# Mutating a minibinder against an SMI1/KNR4 family protein

An arginine on a loop stood out at the binding site of the target, an SMI1/KNR4 family protein from Microbacteriaceae. It shared that surface with phenylalanines, leucines, alanines and several glutamates. All structures here were predicted, and the binding changes came from a computational model that assessed them, with nothing measured.

Target sequence: MELVELLRSRNGFYAFESALHVWGVGAVEGEDLREWNRESLWRYAFNGLDRGLTFFAEDIFGGQFGLAGSTVVSFDPETAERVVIAESLEEWAAKVLEDYALLTGHPLAHAWQEEYGALRAGYRLVPKVPFVLGGEYSLSNVVEMRDFEAMRARGALAARIHGSADGTSIEFEF

Starting binder, 77 residues: DDDDDDDEEEEELVERKVKLVLTFLFAFGNDQGQDREEVEELAEEKKEEYKQMFKEGATILEVIAVLFKEFDKRFGR

Folding the sequences together gives this model.
């Protein structure tokens, strides 16, 4: 498998000034794909909306790239929406390399690190006002946050928003 | 009908893939704090190898894997 071969060469890595993070397998604590995908770490917060995906990489904001078989799916933690972005890891790699500014959020990652110094491993840039709610892609609207804590916080909101978007609120179905 | 057209399209695809992986090499070298001229030197040393790999059917991910090994050999110790 293409992912396994890549990870044999470098088992977990950051690229594009931390904007892209690819998880390792059997790597040091905090870099293991299996640990990242454990239900109890953060996925429980999404109430099954992320079912069927194995998350292997993420952008600067904690947007997830996941595998469903050979298909690569982009998972938005603010909304729990899923979009097929590639039919294979090879296509995904080509797309990222062609436009990493768009697919990783590199421009803001660069600007933030120019202002505040290197972003720590295990941290992402999380909007204070969610982008889906009109938050700006700007330095004033992001904060450095531990990756799994950021996912937990956004999962809780995404699950509530997703249910409400159907015109049905969980609060209304008491 | 003309196989020459197919060869030109394949050559353009190979050249595009080489450009992508070399762009990655430069970005990655900068991210790792390596001297730009030394990364340029590595890129010049290896670009024909990457091109040949793509001509032989290698994937971008396979070439990136080789690139990582060569980068670490040159700079990581």
């Amino acid at each position: 498998m293409e992912l396994v071969e890549l990870l044999r060469s470098r088992n977990g890595f950051y690229a594009f000034e931390s904007a892209l993070h690819v998880w390792g397998v059997g790597a040091v604590e905090g870099e293991d794909l299996r640990e990242w995908n454990r239900e109890s770490l953060w996925r429980y917060a999404f109430n099954g909306l992320d079912r069927g995906l194995t998350f292997f990489a993420e952008d600067i904001f904690g947007g997830q790239f996941g595998l469903a078989g050979s298909t690569v799916v982009s998972f938005d933690p603010e909304t729990a929406e899923r979009v097929v972005i590639a039919e294979s890891l090879e296509e995904w790699a080509a797309k990222v390399l062609e436009d990493y500014a768009l697919l990783t959020g590199h421009p803001l990652a660069h600007a933030w690190q120019e202002e505040y110094g290197a972003l720590r491993a295990g941290y992402r840039l999380v909007p204070k006002v969610p982008f889906v709610l009109g938050g700006e892609y700007s330095l004033s609207n992001v904060v450095e946050m531990r990756d799994f804590e950021a996912m937990r916080a956004r999962g809780a909101l995404a699950a509530r928003i997703h249910g409400s978007a159907d015109g049905t609120s969980i609060e209304f179905e008491f | 009908d003309d196989d020459d057209d197919d060869d030109e399209e394949e050559e353009e695809l190979v050249e595009r893939k080489v450009k992508l992986v070399l762009t990655f090499l430069f970005a990655f070298g900068n991210d790792q704090g390596q001297d730009r001229e030394e990364v340029e030197e590595l890129a010049e040393e290896k670009k024909e190898e990457y091109k040949q790999m793509f001509k032989e059917g290698a994937t971008i991910l396979e070439v990136i894997a080789v690139l990582f090994k060569e980068f670490d050999k040159r700079f990581g110790r």

The binder met the target mainly through helices 1 and 3, which both reached that arginine, R10. Each step mutated the incumbent, the best design so far.

## Step 1: L20->N + L61->N

L20->N + L61->N was computed to be strongly unfavorable, and the starting design stayed. On helix 1, N20 kept contact with target L97 and hydrogen-bonded to E98. On helix 3, L61 had nestled against target E2, L89 and A93, whereas N61 held only E90. Lost hydrophobic contact was a likely cause, though the two mutations were not separated.

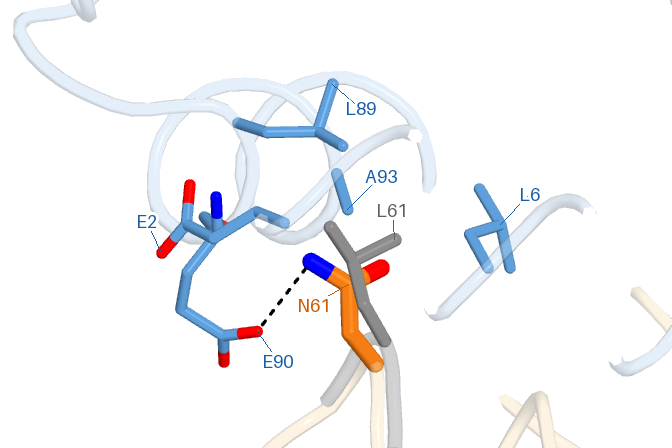
L61->N, with the old side chain in gray, the new in orange, and target E2, L6, L89, E90 and A93 in blue. Throughout, dashed lines are the polar contacts of just the one model drawn; a bond that most other predictions lack is treated as absent in the text.

## Step 2: R16->H + T23->N

The helix 1 pair R16->H + T23->N was computed to be favorable and became the incumbent. R16 had made no lasting contact, but H16 hydrogen-bonded to target E98. Position 23 had no stable partner before or after. The new bond was the visible difference, but either mutation could have supplied the gain.

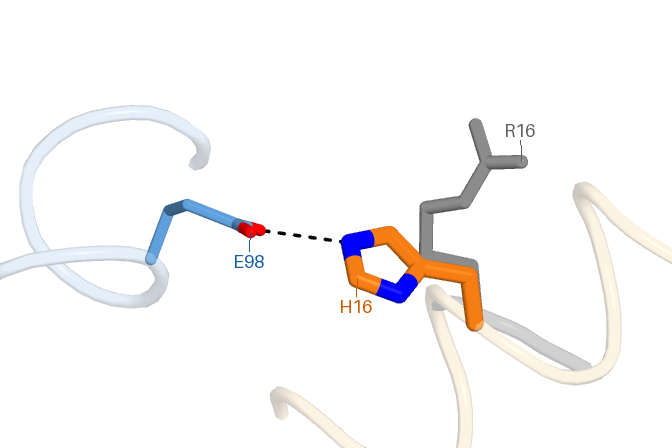
R16->H beside target E98.

## Step 3: L61->Q + F71->R

L61->Q + F71->R, both on helix 3, was computed to be highly unfavorable and was dropped. L61 had rested against target E2, L89, E90 and A93, while F71 had only grazed R10. The variant could not be placed reliably on the target, so its contacts were unknown. Replacing two hydrophobic side chains with polar ones plausibly spoiled the fit.

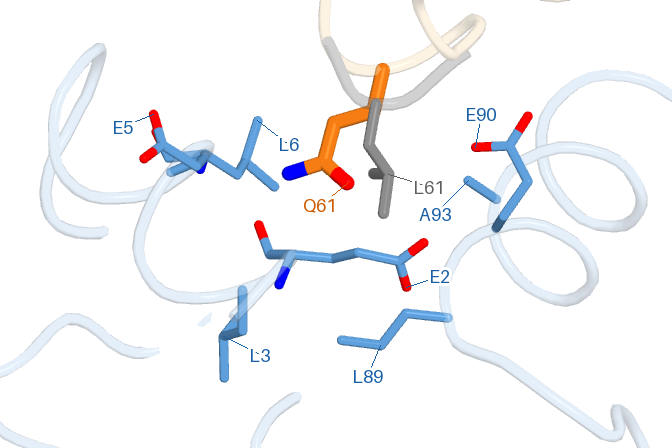
L61->Q, laid onto the earlier design's pose, near target E2, L6, L89, E90 and A93.

## Step 4: E10->L + D72->S

A favorable change was computed for E10->L + D72->S, and both were carried forward. Position 10 on helix 1 engaged the target in neither form. On helix 3, S72 gave up the aspartate's salt bridge to target R10. Meanwhile the backbone of binder R77 gained a hydrogen bond to R10, and binder D31 settled against target A15. This rearrangement may have outweighed the lost bridge.

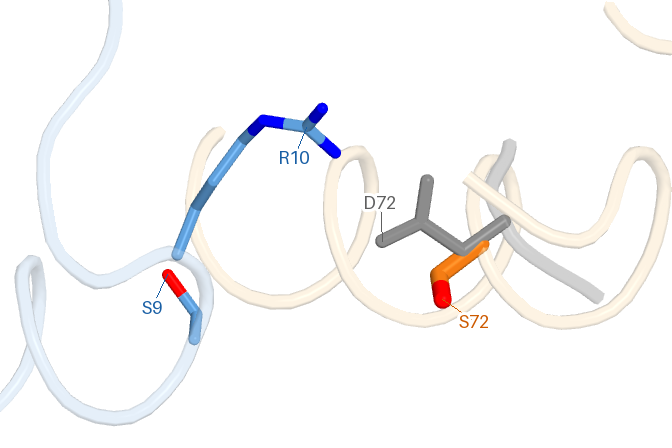
D72->S near target S9 and R10.

## Step 5: T59->S + I64->Y

The incumbent held against T59->S + I64->Y, which was computed to be unfavorable. Loop residue 59 still touched target E90. On helix 3, I64 had brushed target L6 and L97, and Y64 leaned on L97. However, binder L61 lost target A93 and binder F68 lost target L6, suggesting that the larger ring displaced its neighbors.

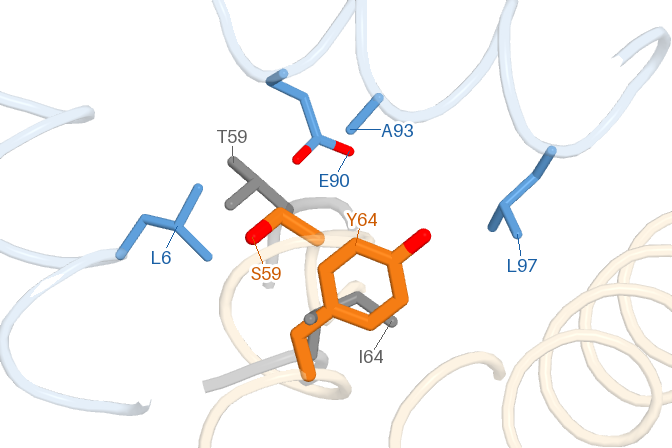
I64->Y + T59->S with target L6, E90, A93 and L97.

## Step 6: F28->Y + R77->N

F28->Y + R77->N was computed to be about neutral and was not kept. On helix 1, Y28 preserved the contact with target R10, added a hydrogen bond to it and reached F13. Terminal N77 lost the backbone bond to R10, so gain and loss may have cancelled.

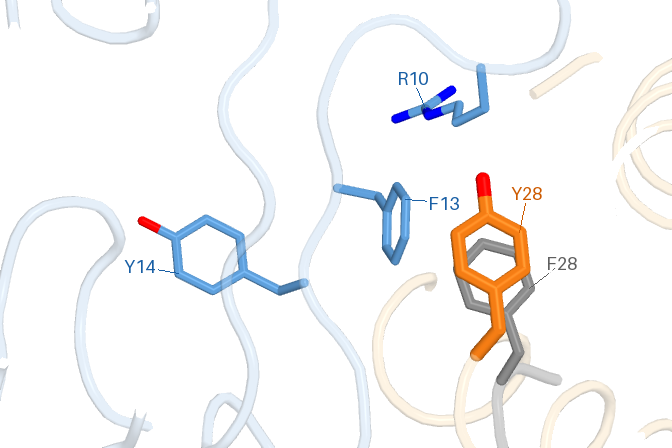
F28->Y with target R10, F13 and Y14.

## Step 7: H16->A + R77->Q

Little change was computed for H16->A + R77->Q, leaving the incumbent in place. Q77 retained the backbone bond to target R10, which needed no arginine side chain. A16 lost the hydrogen bond to target E98, casting doubt on that bond as the source of the gain in step 2.

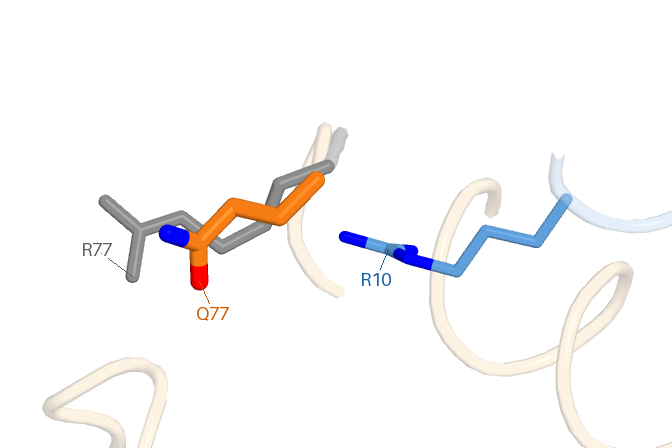
R77->Q beside target R10.

## Step 8: A27->L + F68->Y

A27->L + F68->Y was computed to be strongly unfavorable and was discarded. On helix 1, A27 had sat against target F16, but L27 met Y100 instead. On helix 3, F68 had spanned target L6, S9, R10 and F13, while Y68 kept only R10 and F13. Binder R77 also lost its backbone bond. Either the bulkier leucine or the added hydroxyl may have disturbed a close fit.

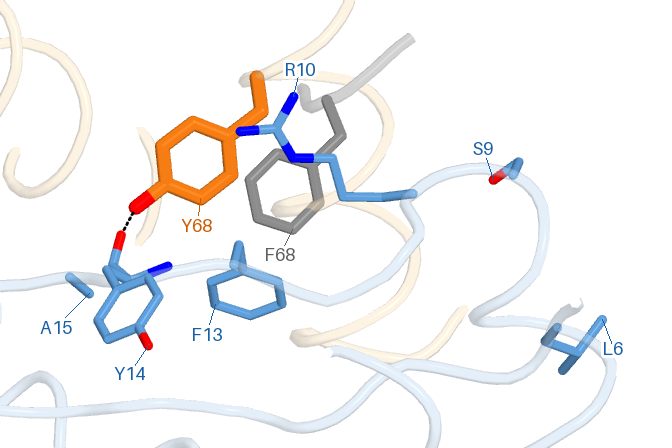
F68->Y among target L6, S9, R10 and F13.

## Step 9: N30->R + T59->E

The computed effect of N30->R + T59->E was roughly neutral, and neither was retained. R30 on helix 1 made fuller contact with target E17. E59 hydrogen-bonded to the backbone of target M1 but brought its negative charge near target E90, a repulsion that perhaps offset the new contacts.

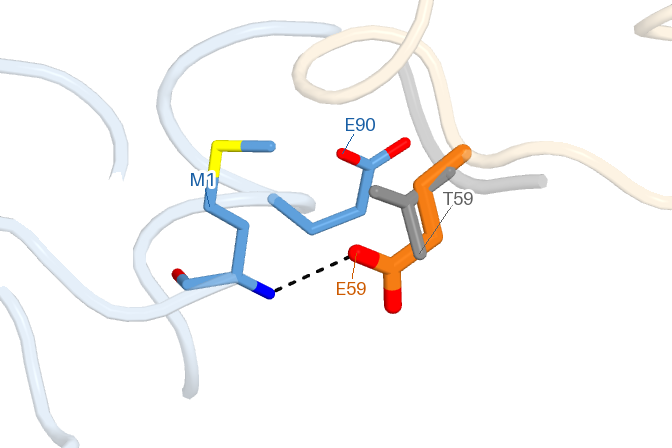
T59->E with target M1 and E90.

## Step 10: V21->K + I64->T

V21->K + I64->T was computed to be unfavorable, so the incumbent remained. K21 on helix 1 skimmed target L97 as valine had, T64 lay against target L6, and binder I60 gained contacts. These changes did not readily explain the result. More polar side chains beside the target's leucines may have been costly to shield from water.

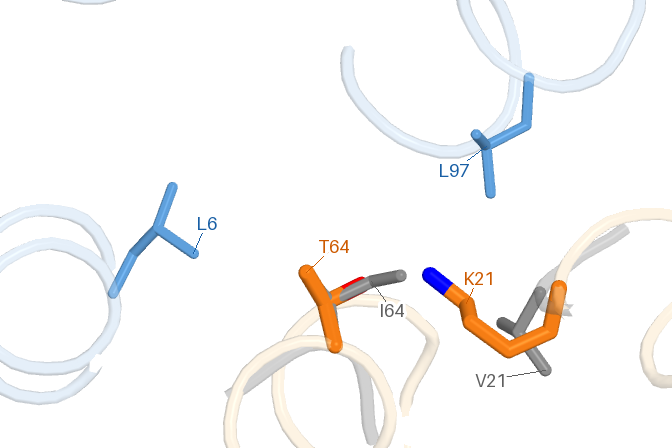
I64->T + V21->K near target L6 and L97.

## Step 11: Y50->F + Q52->E

Y50->F + Q52->E was computed to be essentially neutral and was set aside. Both positions lay on helix 2 and had no persistent target contact in either form, consistent with the unchanged prediction.

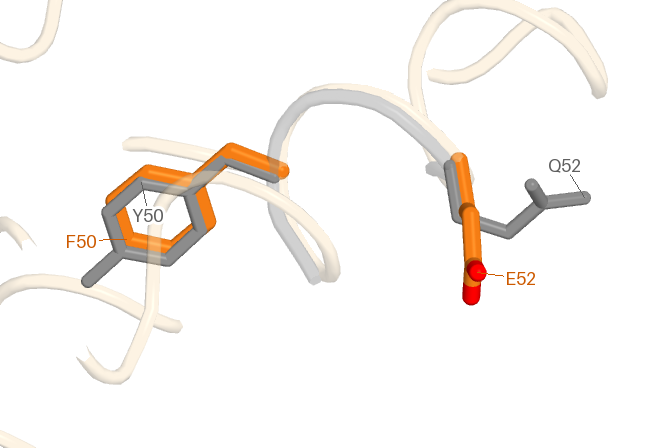
Y50->F + Q52->E, with no target residue close enough to be drawn.

## Step 12: H16->S + Y50->F

For H16->S + Y50->F, the computed change was negligible and the incumbent stood. F50 again stayed off the target, and S16 lost the hydrogen bond to target E98. As with alanine in step 7, that bond appeared dispensable.

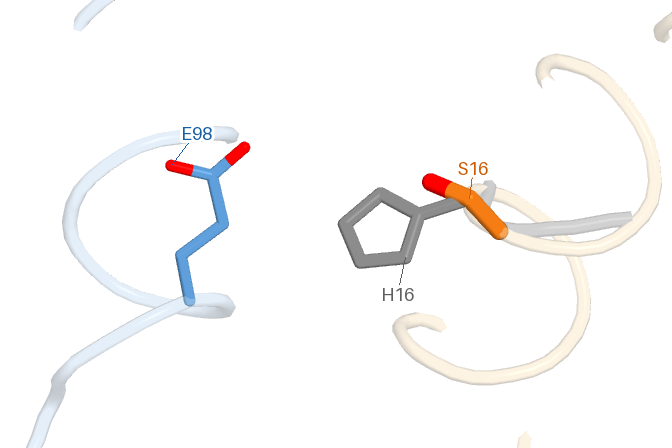
H16->S beside target E98.

## Step 13: L61->Y + A65->P

A large unfavorable change was computed for L61->Y + A65->P, and the pair was dropped. Y61 retained all the leucine's partners, and P65 pressed more closely on target S9. Elsewhere, binder Q32 lost its hydrogen bond to target R10, and binder K69 left S9. Proline lacks a backbone amide hydrogen and may have distorted helix 3, though tyrosine's bulk could also have contributed.

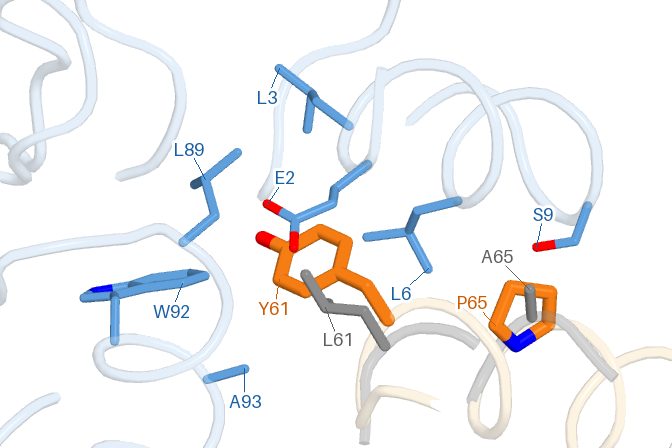
L61->Y + A65->P with target E2, L6, S9, L89 and A93.

## Step 14: I64->W + F68->Y

I64->W + F68->Y was computed to be very unfavorable and was rejected. W64 reached broadly across target F13, F16, L20, W92, A93 and L97. Yet Y68 again lost target L6 and S9, binder L61 lost its backbone bond to target E90, and binder D31 approached the like-charged target E17. The tryptophan seemed to gain its contacts at the expense of the surrounding fit.

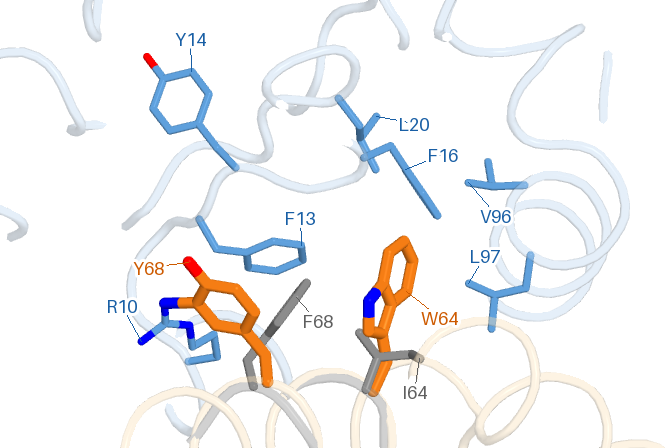
F68->Y + I64->W, with the old binder laid onto the new pose, near target R10, F13, F16, L20 and L97.

## Step 15: Q32->Y + A65->S

Q32->Y + A65->S was computed to make little difference and was not adopted. On helix 1, Y32 exchanged a hydrogen bond to target R10 for one to the Y14 backbone, while S65 bonded to target S9. Such polar bonds compete with water, which may explain the lack of gain.

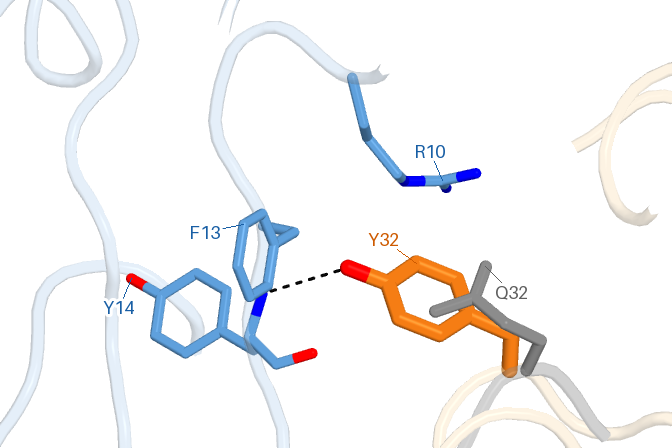
Q32->Y with target R10, F13 and Y14.

## Step 16: V21->I + D31->E

The conservative pair V21->I + D31->E was computed to be near neutral, and the incumbent was kept. I21 remained in light contact with target L97. On helix 1, D31 had hydrogen-bonded to the backbone of target F16 and E17, and the longer E31 shifted to E17 and S18. That loop apparently accommodated either carboxylate.

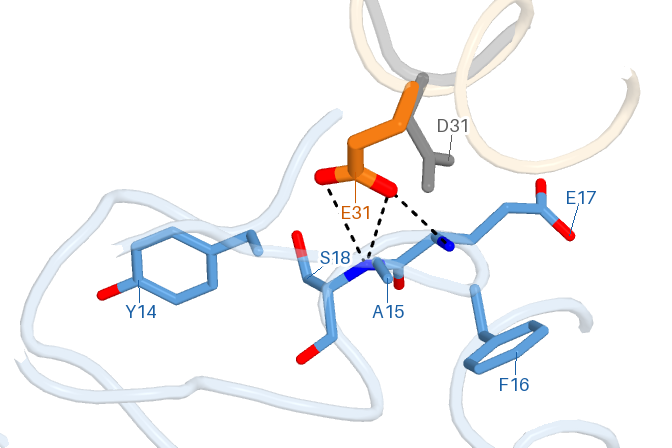
D31->E along target Y14, A15, F16, E17 and S18.

## Step 17: L61->R + F68->M

L61->R + F68->M was computed to be strongly unfavorable and was discarded. R61 formed a salt bridge with target E90 but lost L6 and A93, and M68 lost target L6 and S9. The charge pair seemingly could not replace the hydrophobic cover over L6.

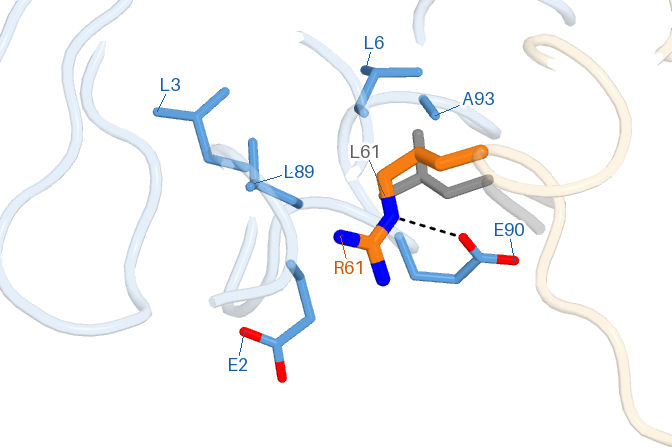
L61->R among target E2, L6, L89, E90 and A93.

## The resulting design

The best design came from step 4 and carried E10->L + R16->H + T23->N + D72->S. Its predicted binding was far more favorable than that of the start.

Final sequence: DDDDDDDEELEELVEHKVKLVLNFLFAFGNDQGQDREEVEELAEEKKEEYKQMFKEGATILEVIAVLFKEFSKRFGR

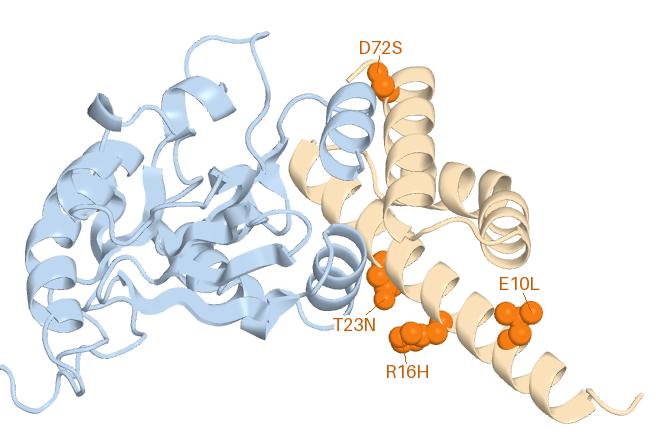
The final complex, with the target in pale blue, the binder in pale orange and side chains that differ from the start as orange spheres.

## What this target wants from a binder

The predictions favored a hydrophobic face on helix 3, with leucine at 61 against target L6, L89 and A93, and phenylalanine at 68 across target L6, S9, R10 and F13. Every variant that changed either fared far worse, although each carried two mutations. The backbones of binder I60 and L61 added hydrogen bonds to target E90.

On helix 1, the favored design placed nonpolar L20, F24 and A27 over target L97, A15 and F16, with an acidic side chain at 31 bonding to the backbone around target E17. Binder F28, Q32 and the backbone at 77 engaged target R10 without needing a salt bridge from 72. Position 16 tolerated histidine, alanine or serine.

The predictions argued against variants with polar, charged or aromatic residues at 61, tyrosine or methionine at 68, and large rings or threonine at 64. Leucine at 27, lysine at 21 and proline at 65 were also suspect, though never tested alone. Extra hydrogen bonds offered no dependable predicted gain, and preserving the hydrophobic fit appeared to matter more.